The binder covers a mostly helical surface on a MmcQ/YjbR family DNA-binding protein. One helix presents nonpolar side chains among polar and charged ones, a second helix extends the patch, and loops bearing glutamates line its edge.

Target sequence: MSYKWIDEYLLAKKGVEKDFKEEWKWHRYMISGKLFGAILNYKDERPMITLKCEPSFGTMLRENYEEIIEGYYMNKVHWNSVFLDGNVPEDVIKQMIDMSYNLIFDSLTKKVQKSILS

Starting design, an antibody Fv: VH: EVQLVESGGGLVKPGGSLRLSCAASGFTFSDRMMHWVRQTPEKRLEWVATIATNPRKIYFPDSVKGRFTISRDNAKNSLYLQMNSLRAEDTAVYYCARFFHEGRKRRYRALDVWGQGTTVTVSS VL: DIVMTQTPLSLSVTPGQPASISCKSSQRPKYVLFKGSLNWYLQKPGQSPQLLIYYVSKRFSGVPDRFSGSGSGTDFTLKISRVEAEDVGVYYCMQQEAVQLTFGGGTKVEIK

Structure prediction before any mutation:
């Protein structure tokens, strides 16, 4: 709730498609069918965003912010969740979004990457 | 009083193994990220290993990756460095060091407490 | 790989005179979380390193106000306004990027 800009920021990235997973109540942000971000409510109460990080950066994020935990419902090596009712600086969250997008984008084939950028 | 005390250094032949210990006191050890840093005979300081508050999150530079491992026993307030396949270039004084917290921010990435060091000599 | 270059390698200072130590990083921190993660340590003869300055310019607890840090980007400076006998030793800068710690080569400060 403290971060009203997040949906728009995610959607502004090239090739991003948003859907809603009804079973889990996830707002998913995808690139060519691959998830790079998810907005959901922890235990139906606290909004959070789940994003992919380089592992050592994710560790430092969790060491620096109580609002950041290992990815909820995700592979805990690379995924981290940020509570959106806290005080994580906006520029930190933007960098987490950018990193997640780039990690997923870089995992795509070069053909798909060129299609997205054109 | 916050203290870190290293032990376990000594003389070892190339290819040998050695286990260093660091005893912590005066703070909540389990809440702190911990590091090993070594000082070469040329007085250069080099990062060697990091362990997070989650003991499964461990990190190394390429120079020691696969040869060294780091662990912690939070019940004993103890940090360990297992060194295998030792080489002459591993000769150094080994320090354990504590990650600095400044209140809730935790953004300050400094080593505020260092032990006295333990000397490792790798020589034929 | 990040390289931290300190200059000078040594300096000999008359007691009461100022001293200045430069630290230059080969690159800025990649992650915004580590902006300003430049620290200074003093290792006195026979002792382990001790923290002096963190976050570029913040003095650690108990550090005299004659020590000051400054800089931005890749260029950083430690100044001692009046060098005292207890200030002798080797000074190291350090930059952190994620879990990686990179130290400068050190600057030896002696009293003339």
């Amino acid at each position: 709730m403290s971060y009203k800009w997040i949906d728009e920021y995610l959607l502004a990235k090239k090739g991003v498609e948003k859907d809603f997973k009804e079973e889990w109540k996830w707002h998913r942000y995808m690139i060519s069918g691959k998830l790079f971000g998810a907005i959901l409510n922890y235990k139906d109460e606290r909004p959070m965003i789940t994003l992919k990080c380089e592992p050592s950066f994710g560790t430092m994020l969790r060491e620096n912010y109580e609002e950041i935990i290992e990815g909820y419902y995700m592979n805990k090596v690379h995924w981290n969740s940020v509570f959106l009712d806290g005080n994580v600086p906006e520029d930190v969250i933007k960098q987490m979004i950018d990193m997640s997008y780039n990690l997923i984008f870089d995992s795509l084939t070069k053909k798909v990457q060129k299609s997205i950028l054109s | 009083e916050v203290q870190l005390v290293e032990s376990g250094g000594g003389l070892v032949k190339p290819g040998g193994s050695l286990r260093l210990s660091c005893a912590a006191s005066g703070f909540t050890f389990s809440d702190r990220m911990m590091h090993w840093v070594r000082q070469t005979p040329e007085k250069r300081l080099e990062w060697v290993a990091t362990i997070a508050t989650n003991p499964r999150k461990i990190y190394f530079p390429d120079s020691v990756k696969g040869r060294f491992t780091i662990s912690r026993d939070n019940a004993k307030n103890s940090l360990y460095l297992q060194m295998n396949s030792l080489r002459a270039e591993d000769t150094a004084v080994y320090y354990c060091a504590r990650f600095f917290h400044e209140g809730r921010k935790r953004r300050y990435r400094a080593l505020d407490v260092w032990g006295q060091g333990t000397t490792v000599t790798v020589s034929s | 790989d990040i390289v931290m270059t300190q200059t000078p390698l040594s300096l000999s200072v008359t007691p009461g005179q100022p001293a200045s130590i430069s630290c230059k990083s080969s690159q800025r921190p990649k992650y915004v979380l580590f902006k300003g993660s430049l620290n200074w340590y003093l290792q006195k003869p026979g002792q382990s390193p001790q923290l002096l300055i963190y976050y570029v310019s913040k003095r650690f607890s108990g550090v005299p106000d004659r020590f000051s840090g400054s800089g931005s980007g890749t260029d950083f400076t430690l100044k001692i306004s009046r060098v005292e006998a207890e200030d002798v030793g080797v000074y190291y800068c350090m930059q952190q990027e994620a879990v990686q710690l990179t130290f400068g080569g050190g600057t030896k400060v002696e009293i003339k």

Numbering is sequential along each chain. Binder residues are marked VH or VL, and unmarked residues belong to the target. All structures and binding outcomes here come from computer modelling of the interface, not from measurement.

## Trial 1: VH 57

What does tyrosine in place of VH Lys57 do to the starting design?

Result: Predicted binding is much stronger. In CDR-H2, the lysine forms a salt bridge with Glu70 but sits near the like charge of Arg62. Tyrosine rests against both and hydrogen bonds to Glu70 and the Lys76 backbone. The gain probably comes from replacing a repelled charge with a ring that can hydrogen bond. This variant becomes the working design, the basis for further edits and comparisons.

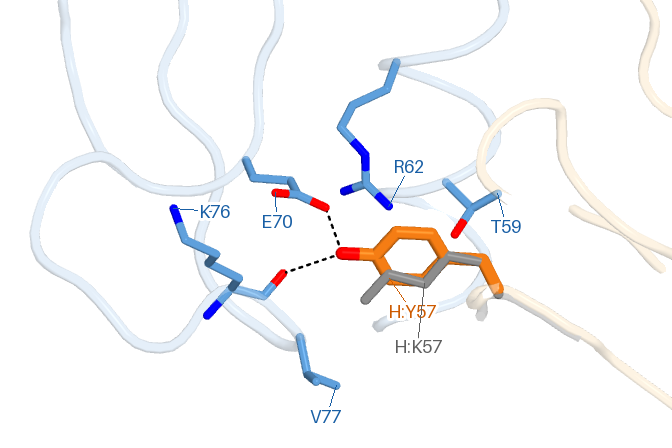
Tyrosine (orange) in place of VH Lys57 (gray), with target residues in blue, including Arg62, Glu70 and Lys76. Here and below, any dashes link polar atoms that lie close in one sampled model; the text counts only contacts that most of the models share.

## Trial 2: VH 59 and 109, VL 32

What happens with asparagine in place of both VH Tyr59 and VH Arg109, and lysine in place of VL Val32?

Result: The calculation disfavors the set, and it is dropped. VH Asn109 gains a hydrogen bond to Asn64, but VH Asn59 loses the tyrosine's bonds to Thr59 and the Pro55 backbone. VL Lys32 gives up the valine's close fit against Val92 and Gln95. Either loss could account for the outcome.

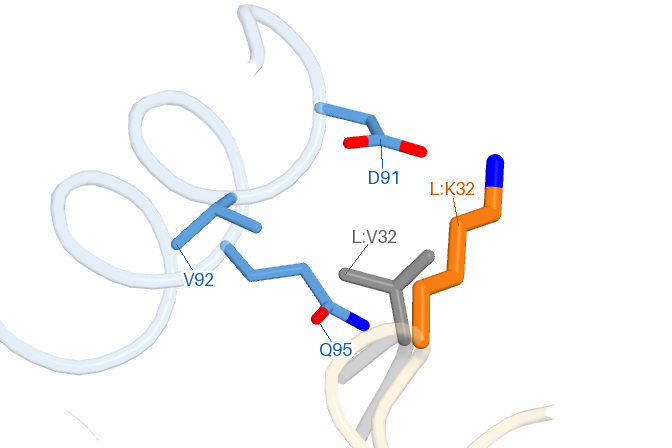
Lysine in place of VL Val32, with target Asp91, Val92 and Gln95.

## Trial 3: VH 99

How does lysine in place of VH Phe99 fare?

Result: Predicted binding is weaker, so the working design stands. This CDR-H3 position trades contact with Met60 for contact with Glu63, while VH Tyr59 eases away from Pro55 and VL Ala98 from Ser56. In these surroundings, uncovering the nonpolar Met60 may cost more than the new contacts return.

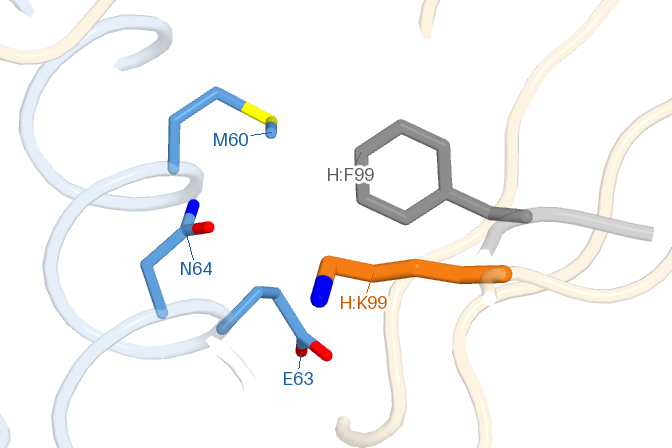
Lysine in place of VH Phe99, with target Met60, Glu63 and Asn64.

## Trial 4: VH 33, 101 and 107

What about leucine in place of VH Met33, asparagine in place of VH His101 and tyrosine in place of VH Arg107?

Result: The calculation favors the combination, and all three edits enter the working design. VH Asn101 hydrogen bonds to Asn64 and the Glu63 backbone, where histidine has no lasting contact. VH Leu33 meets Met60 and Glu63 as methionine does, and VH Tyr107 finds no stable partner. Elsewhere, VH Arg104 gains a salt bridge with Glu67. The new polar contacts are a plausible cause, though no edit is tested alone.

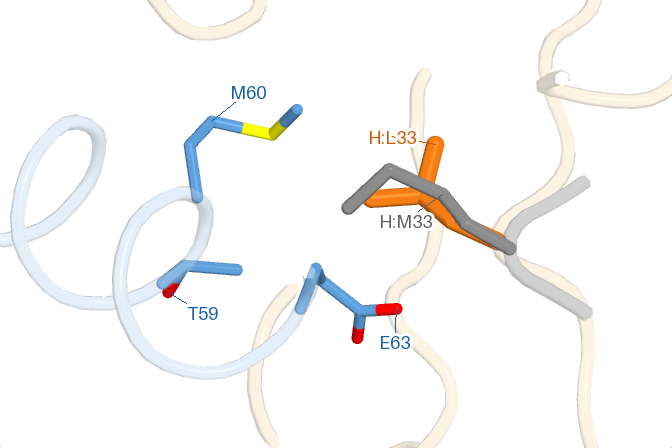
Leucine in place of VH Met33, with target Thr59, Met60 and Glu63.

## Trial 5: VH 99 and 109, VL 99

What follows from tyrosine in place of VH Phe99, tryptophan in place of VH Arg109 and leucine in place of VL Val99?

Result: Together they are expected to hurt, and none is kept. Both new rings touch Met60 and hydrogen bond to Asn64, but VL Leu99 shifts from Met60 to Thr59, and VH Leu33 also loses Met60. The larger side chains may crowd one another around the helix.

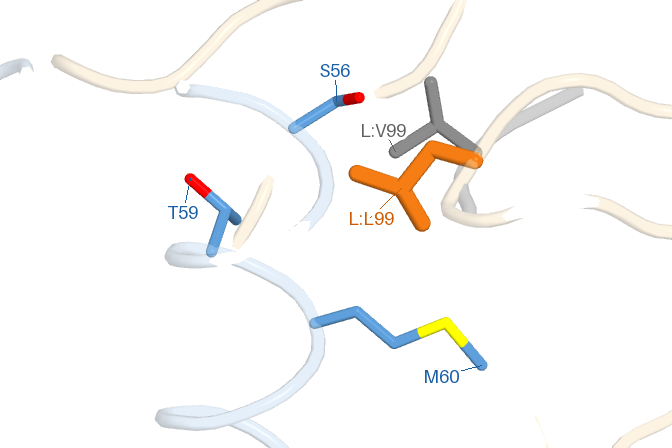
Leucine in place of VL Val99, with target Ser56, Thr59 and Met60.

## Trial 6: VH 33, 54 and 56, VL 31

How does the design respond to isoleucine in place of VH Leu33, serine in place of VH Asn54, lysine in place of VH Arg56 and asparagine in place of VL Tyr31?

Result: Predicted binding is much weaker, and the working design is unchanged. VH Ile33 keeps the same partners. VH Ser54 loses the hydrogen bond to Glu70, although VH Lys56 adds a salt bridge there. In CDR-L1, VL Asn31 reaches Phe57 and Gln95 but no longer Glu54 or Met99. Losing a ring that spans both helices may contribute.

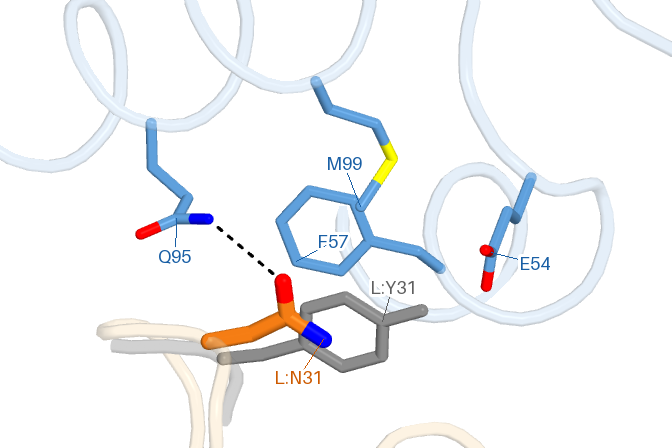
Asparagine in place of VL Tyr31, with target Glu54, Phe57, Gln95 and Met99.

## Trial 7: VH 33, 99, 107 and 109

What comes of methionine in place of VH Leu33, lysine in place of VH Phe99, arginine in place of VH Tyr107 and asparagine in place of VH Arg109?

Result: Predicted binding is stronger, and all four are carried forward, returning VH 33 and VH 107 to their starting residues. VH Lys99 only grazes Glu63 and Asn64, but VH Asn109 lies against Met60 while retaining a hydrogen bond to Asn64. VH Arg106 also settles onto Glu63 and Asn64. Since the lysine alone is disfavored in trial 3, its effect may depend on its neighbours, with VH Asn109 perhaps covering Met60 instead.

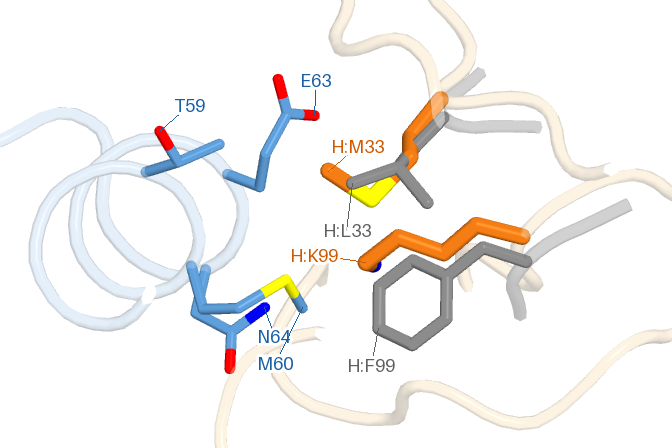
Methionine in place of VH Leu33 and lysine in place of VH Phe99, with target Met60, Glu63 and Asn64.

## Trial 8: VH 56, 59 and 106

What is the effect of tryptophan in place of VH Arg56, histidine in place of VH Tyr59 and asparagine in place of VH Arg106?

Result: The set is strongly disfavored by the calculation and is discarded. VH Trp56 makes no persistent contact. VH His59 holds Ser56 and Thr59 but misses the Pro55 backbone. VH Asn106 merely brushes the helix, whereas arginine stretches across Glu63, Asn64 and Glu66. Shorter reach at these last two positions is a likely cost.

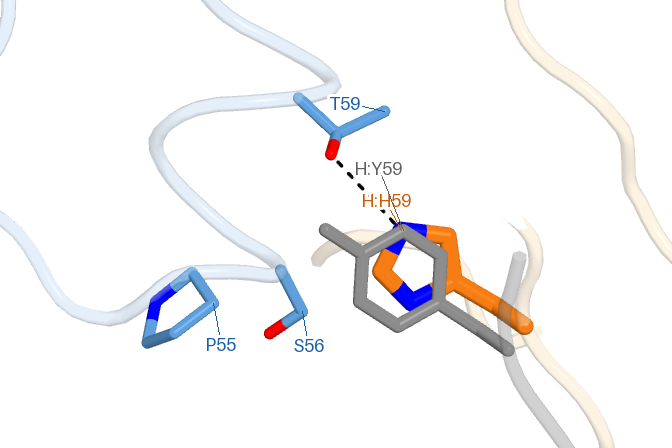
Histidine in place of VH Tyr59, with target Pro55, Ser56 and Thr59.

## Trial 9: VH 57 and 107, VL 34

How do phenylalanine in place of VH Tyr57, lysine in place of VH Arg107 and tyrosine in place of VL Phe34 compare?

Result: They are expected to hurt and are left out. VH Phe57 still rests on Arg62 and Glu70 but, lacking a hydroxyl, loses the hydrogen bonds to Glu70 and Lys76. The other edited positions change their contacts little, so the hydroxyl is a reasonable suspect, though VH Asn109 also slips off Met60.

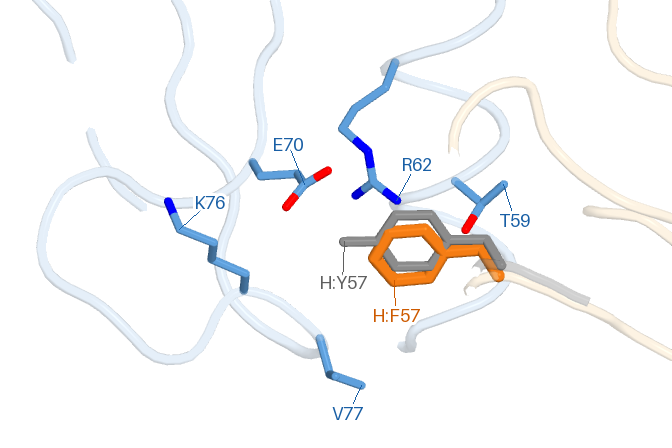
Phenylalanine in place of VH Tyr57, with target Arg62, Glu70 and Lys76.

## Trial 10: VH 33

What does phenylalanine in place of VH Met33 do?

Result: Predicted binding is far weaker, so methionine stays. The ring in CDR-H1 keeps Met60 and Glu63 and adds Thr59, yet VH Thr53 loses its hold on Glu63, hydrogen bonds included. A rigid, bulky ring seems to disrupt a neighbouring contact that methionine, leucine and isoleucine leave intact.

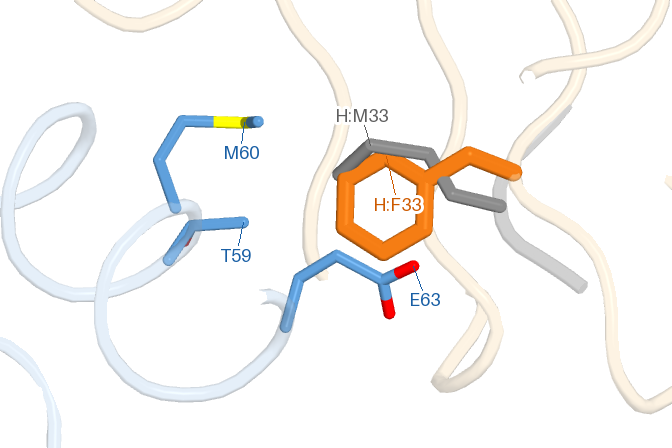
Phenylalanine in place of VH Met33, with target Thr59, Met60 and Glu63.

## Trial 11: VH 107, VL 32 and 99

What about phenylalanine in place of VH Arg107, tyrosine in place of VL Val32 and tryptophan in place of VL Val99?

Result: The calculation strongly disfavors them, and the working design stands. VH Phe107 meets Tyr65 and VL Trp99 hydrogen bonds to Ser56, but VL Tyr32 fits less closely against Gln95. Elsewhere, VH Met33 loses Met60, VH Asn54 loses Glu70 and VH Tyr57 loses Arg62. The added bulk may push established contacts apart.

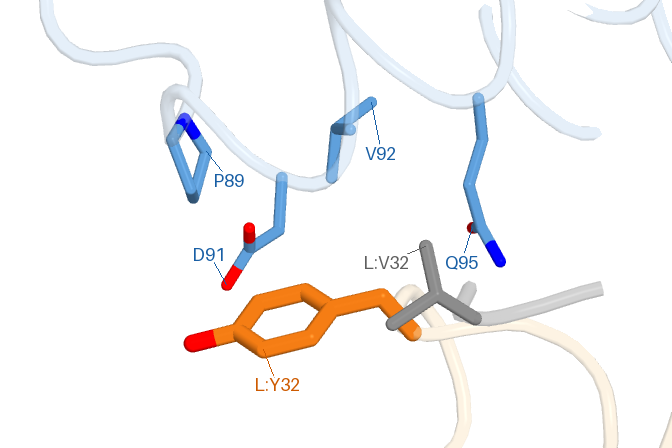
Tyrosine in place of VL Val32, with target Pro89, Asp91, Val92 and Gln95.

## Trial 12: VH 104, 106 and 107, VL 32

What happens with histidine in place of both VH Arg104 and VH Arg106, leucine in place of VH Arg107 and lysine in place of VL Val32?

Result: Predicted binding is much weaker, and nothing is retained. VH Leu107 gains Leu61 and Asn64, but VH His104 has no firm contact and VH His106 only skims Asn64. VL Lys32 leaves Asp91 and Val92, and VL Lys30 loses its backbone bond to Gln95. Losses on both helices probably outweigh the gains.

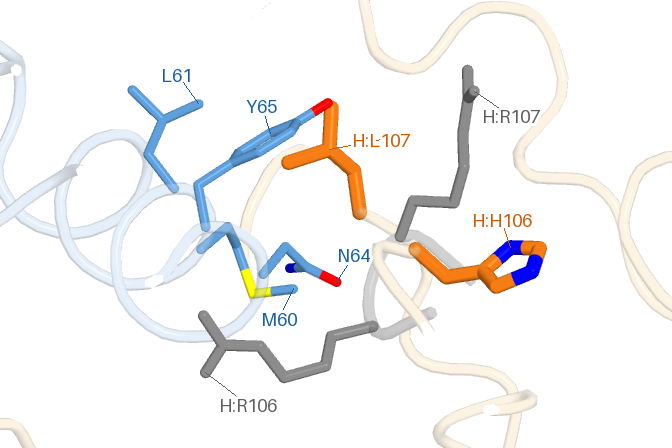
Histidine in place of VH Arg106 and leucine in place of VH Arg107, with the old binder overlaid on the new pose and target Leu61, Asn64 and Tyr65.

## Trial 13: VH 56

How does asparagine in place of VH Arg56 fare?

Result: Predicted binding is about the same, and arginine remains. It makes only glancing contact with Glu70 and Lys76, and asparagine makes none that lasts, suggesting that this position contributes little.

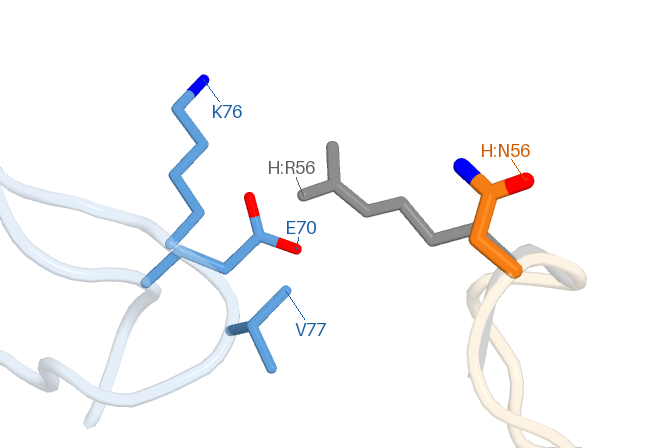
Asparagine in place of VH Arg56, with target Glu70, Lys76 and Val77.

## Trial 14: VH 54 and 57, VL 31

What follows from aspartate in place of VH Asn54, histidine in place of VH Tyr57 and leucine in place of VL Tyr31?

Result: The calculation is essentially indifferent, so the edits are not adopted. VH His57 hydrogen bonds to Arg62 and Glu70. However, VH Asp54 puts a negative charge beside Glu70, and VL Leu31 retains only Phe57. The contacts do not explain why these apparent losses cost so little.

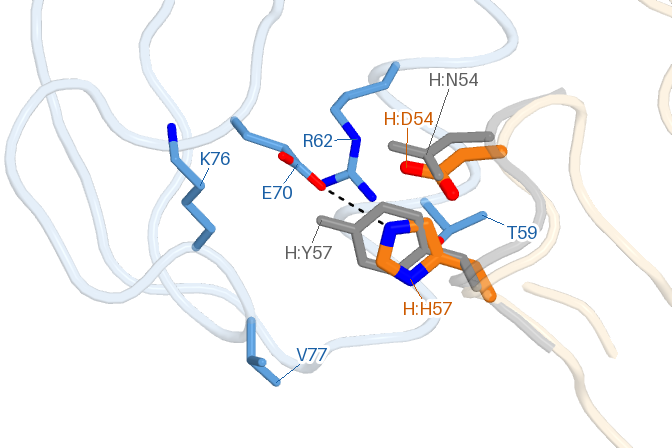
Histidine in place of VH Tyr57 and aspartate in place of VH Asn54, with target Arg62, Glu70 and Lys76.

## Trial 15: VH 33, VL 33 and 98

What comes of glutamine in place of VH Met33, aspartate in place of VL Leu33 and valine in place of VL Ala98?

Result: The set is expected to hurt greatly and is dropped. VL Leu33 nestles among Phe57, Met60, Leu61, Asn64 and Tyr65, whereas aspartate ends up at Pro89 as the binder shifts. VL Val98 moves onto the vacated patch, VH Gln33 hydrogen bonds to Glu63, and VH Asn54 and VH Tyr57 lose their bonds to Glu70. The cost of burying a charge in a largely nonpolar site may drive the shift.

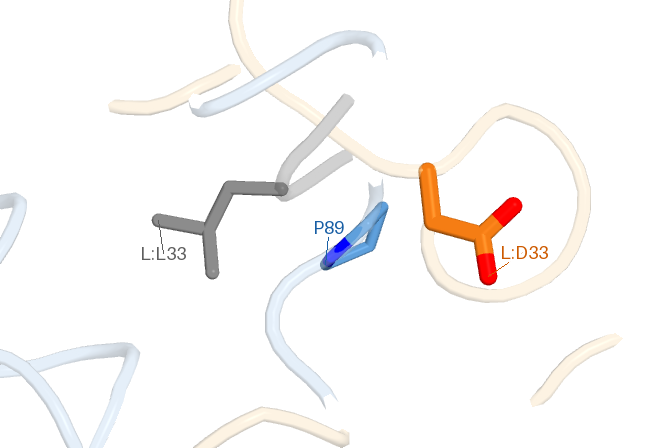
Aspartate in place of VL Leu33, with the old binder overlaid on the new pose and target Pro89.

## What the target wants

The best design overall is the working design from trial 7, with much stronger predicted binding than the start and a confidently modelled interface. It differs from the start by VH Tyr57, VH Lys99, VH Asn101 and VH Asn109.

Final sequence: VH: EVQLVESGGGLVKPGGSLRLSCAASGFTFSDRMMHWVRQTPEKRLEWVATIATNPRYIYFPDSVKGRFTISRDNAKNSLYLQMNSLRAEDTAVYYCARKFNEGRKRRYNALDVWGQGTTVTVSS VL: DIVMTQTPLSLSVTPGQPASISCKSSQRPKYVLFKGSLNWYLQKPGQSPQLLIYYVSKRFSGVPDRFSGSGSGTDFTLKISRVEAEDVGVYYCMQQEAVQLTFGGGTKVEIK

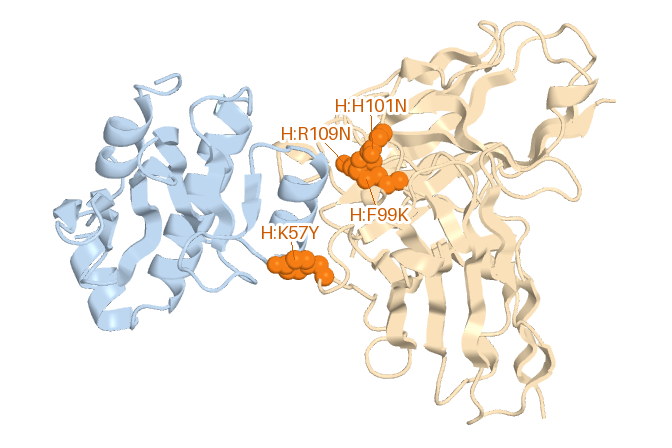
The whole final complex, with the target pale blue, the binder pale orange and side chains that differ from the start as orange spheres.

The predictions favor nonpolar cover over Phe57 and Met60, supplied by VL Leu33, VL Phe34, VL Val99 and a flexible VH Met33. Compact VL Val32 and aromatic VL Tyr31 extend the interface to the second helix, although leucine at VL 31 is tolerated in one combination.

Around this core, they favor hydrogen-bonding side chains. The clearest case is tyrosine at VH 57, beside Arg62 and Glu70. Contacts and grouped edits also support VH Tyr59 near Pro55 and Thr59, VH Thr53 at Glu63, and the long VH Arg106 and small VH Asn109 around Asn64.

They argue against lysine at VH 57, a bulky ring at VH 33 and, less directly, a charge at VL 32 or VL 33 or shorter side chains at VH 59 and VH 106. Larger residues that add contacts of their own while displacing those of their neighbours are generally expected to hurt.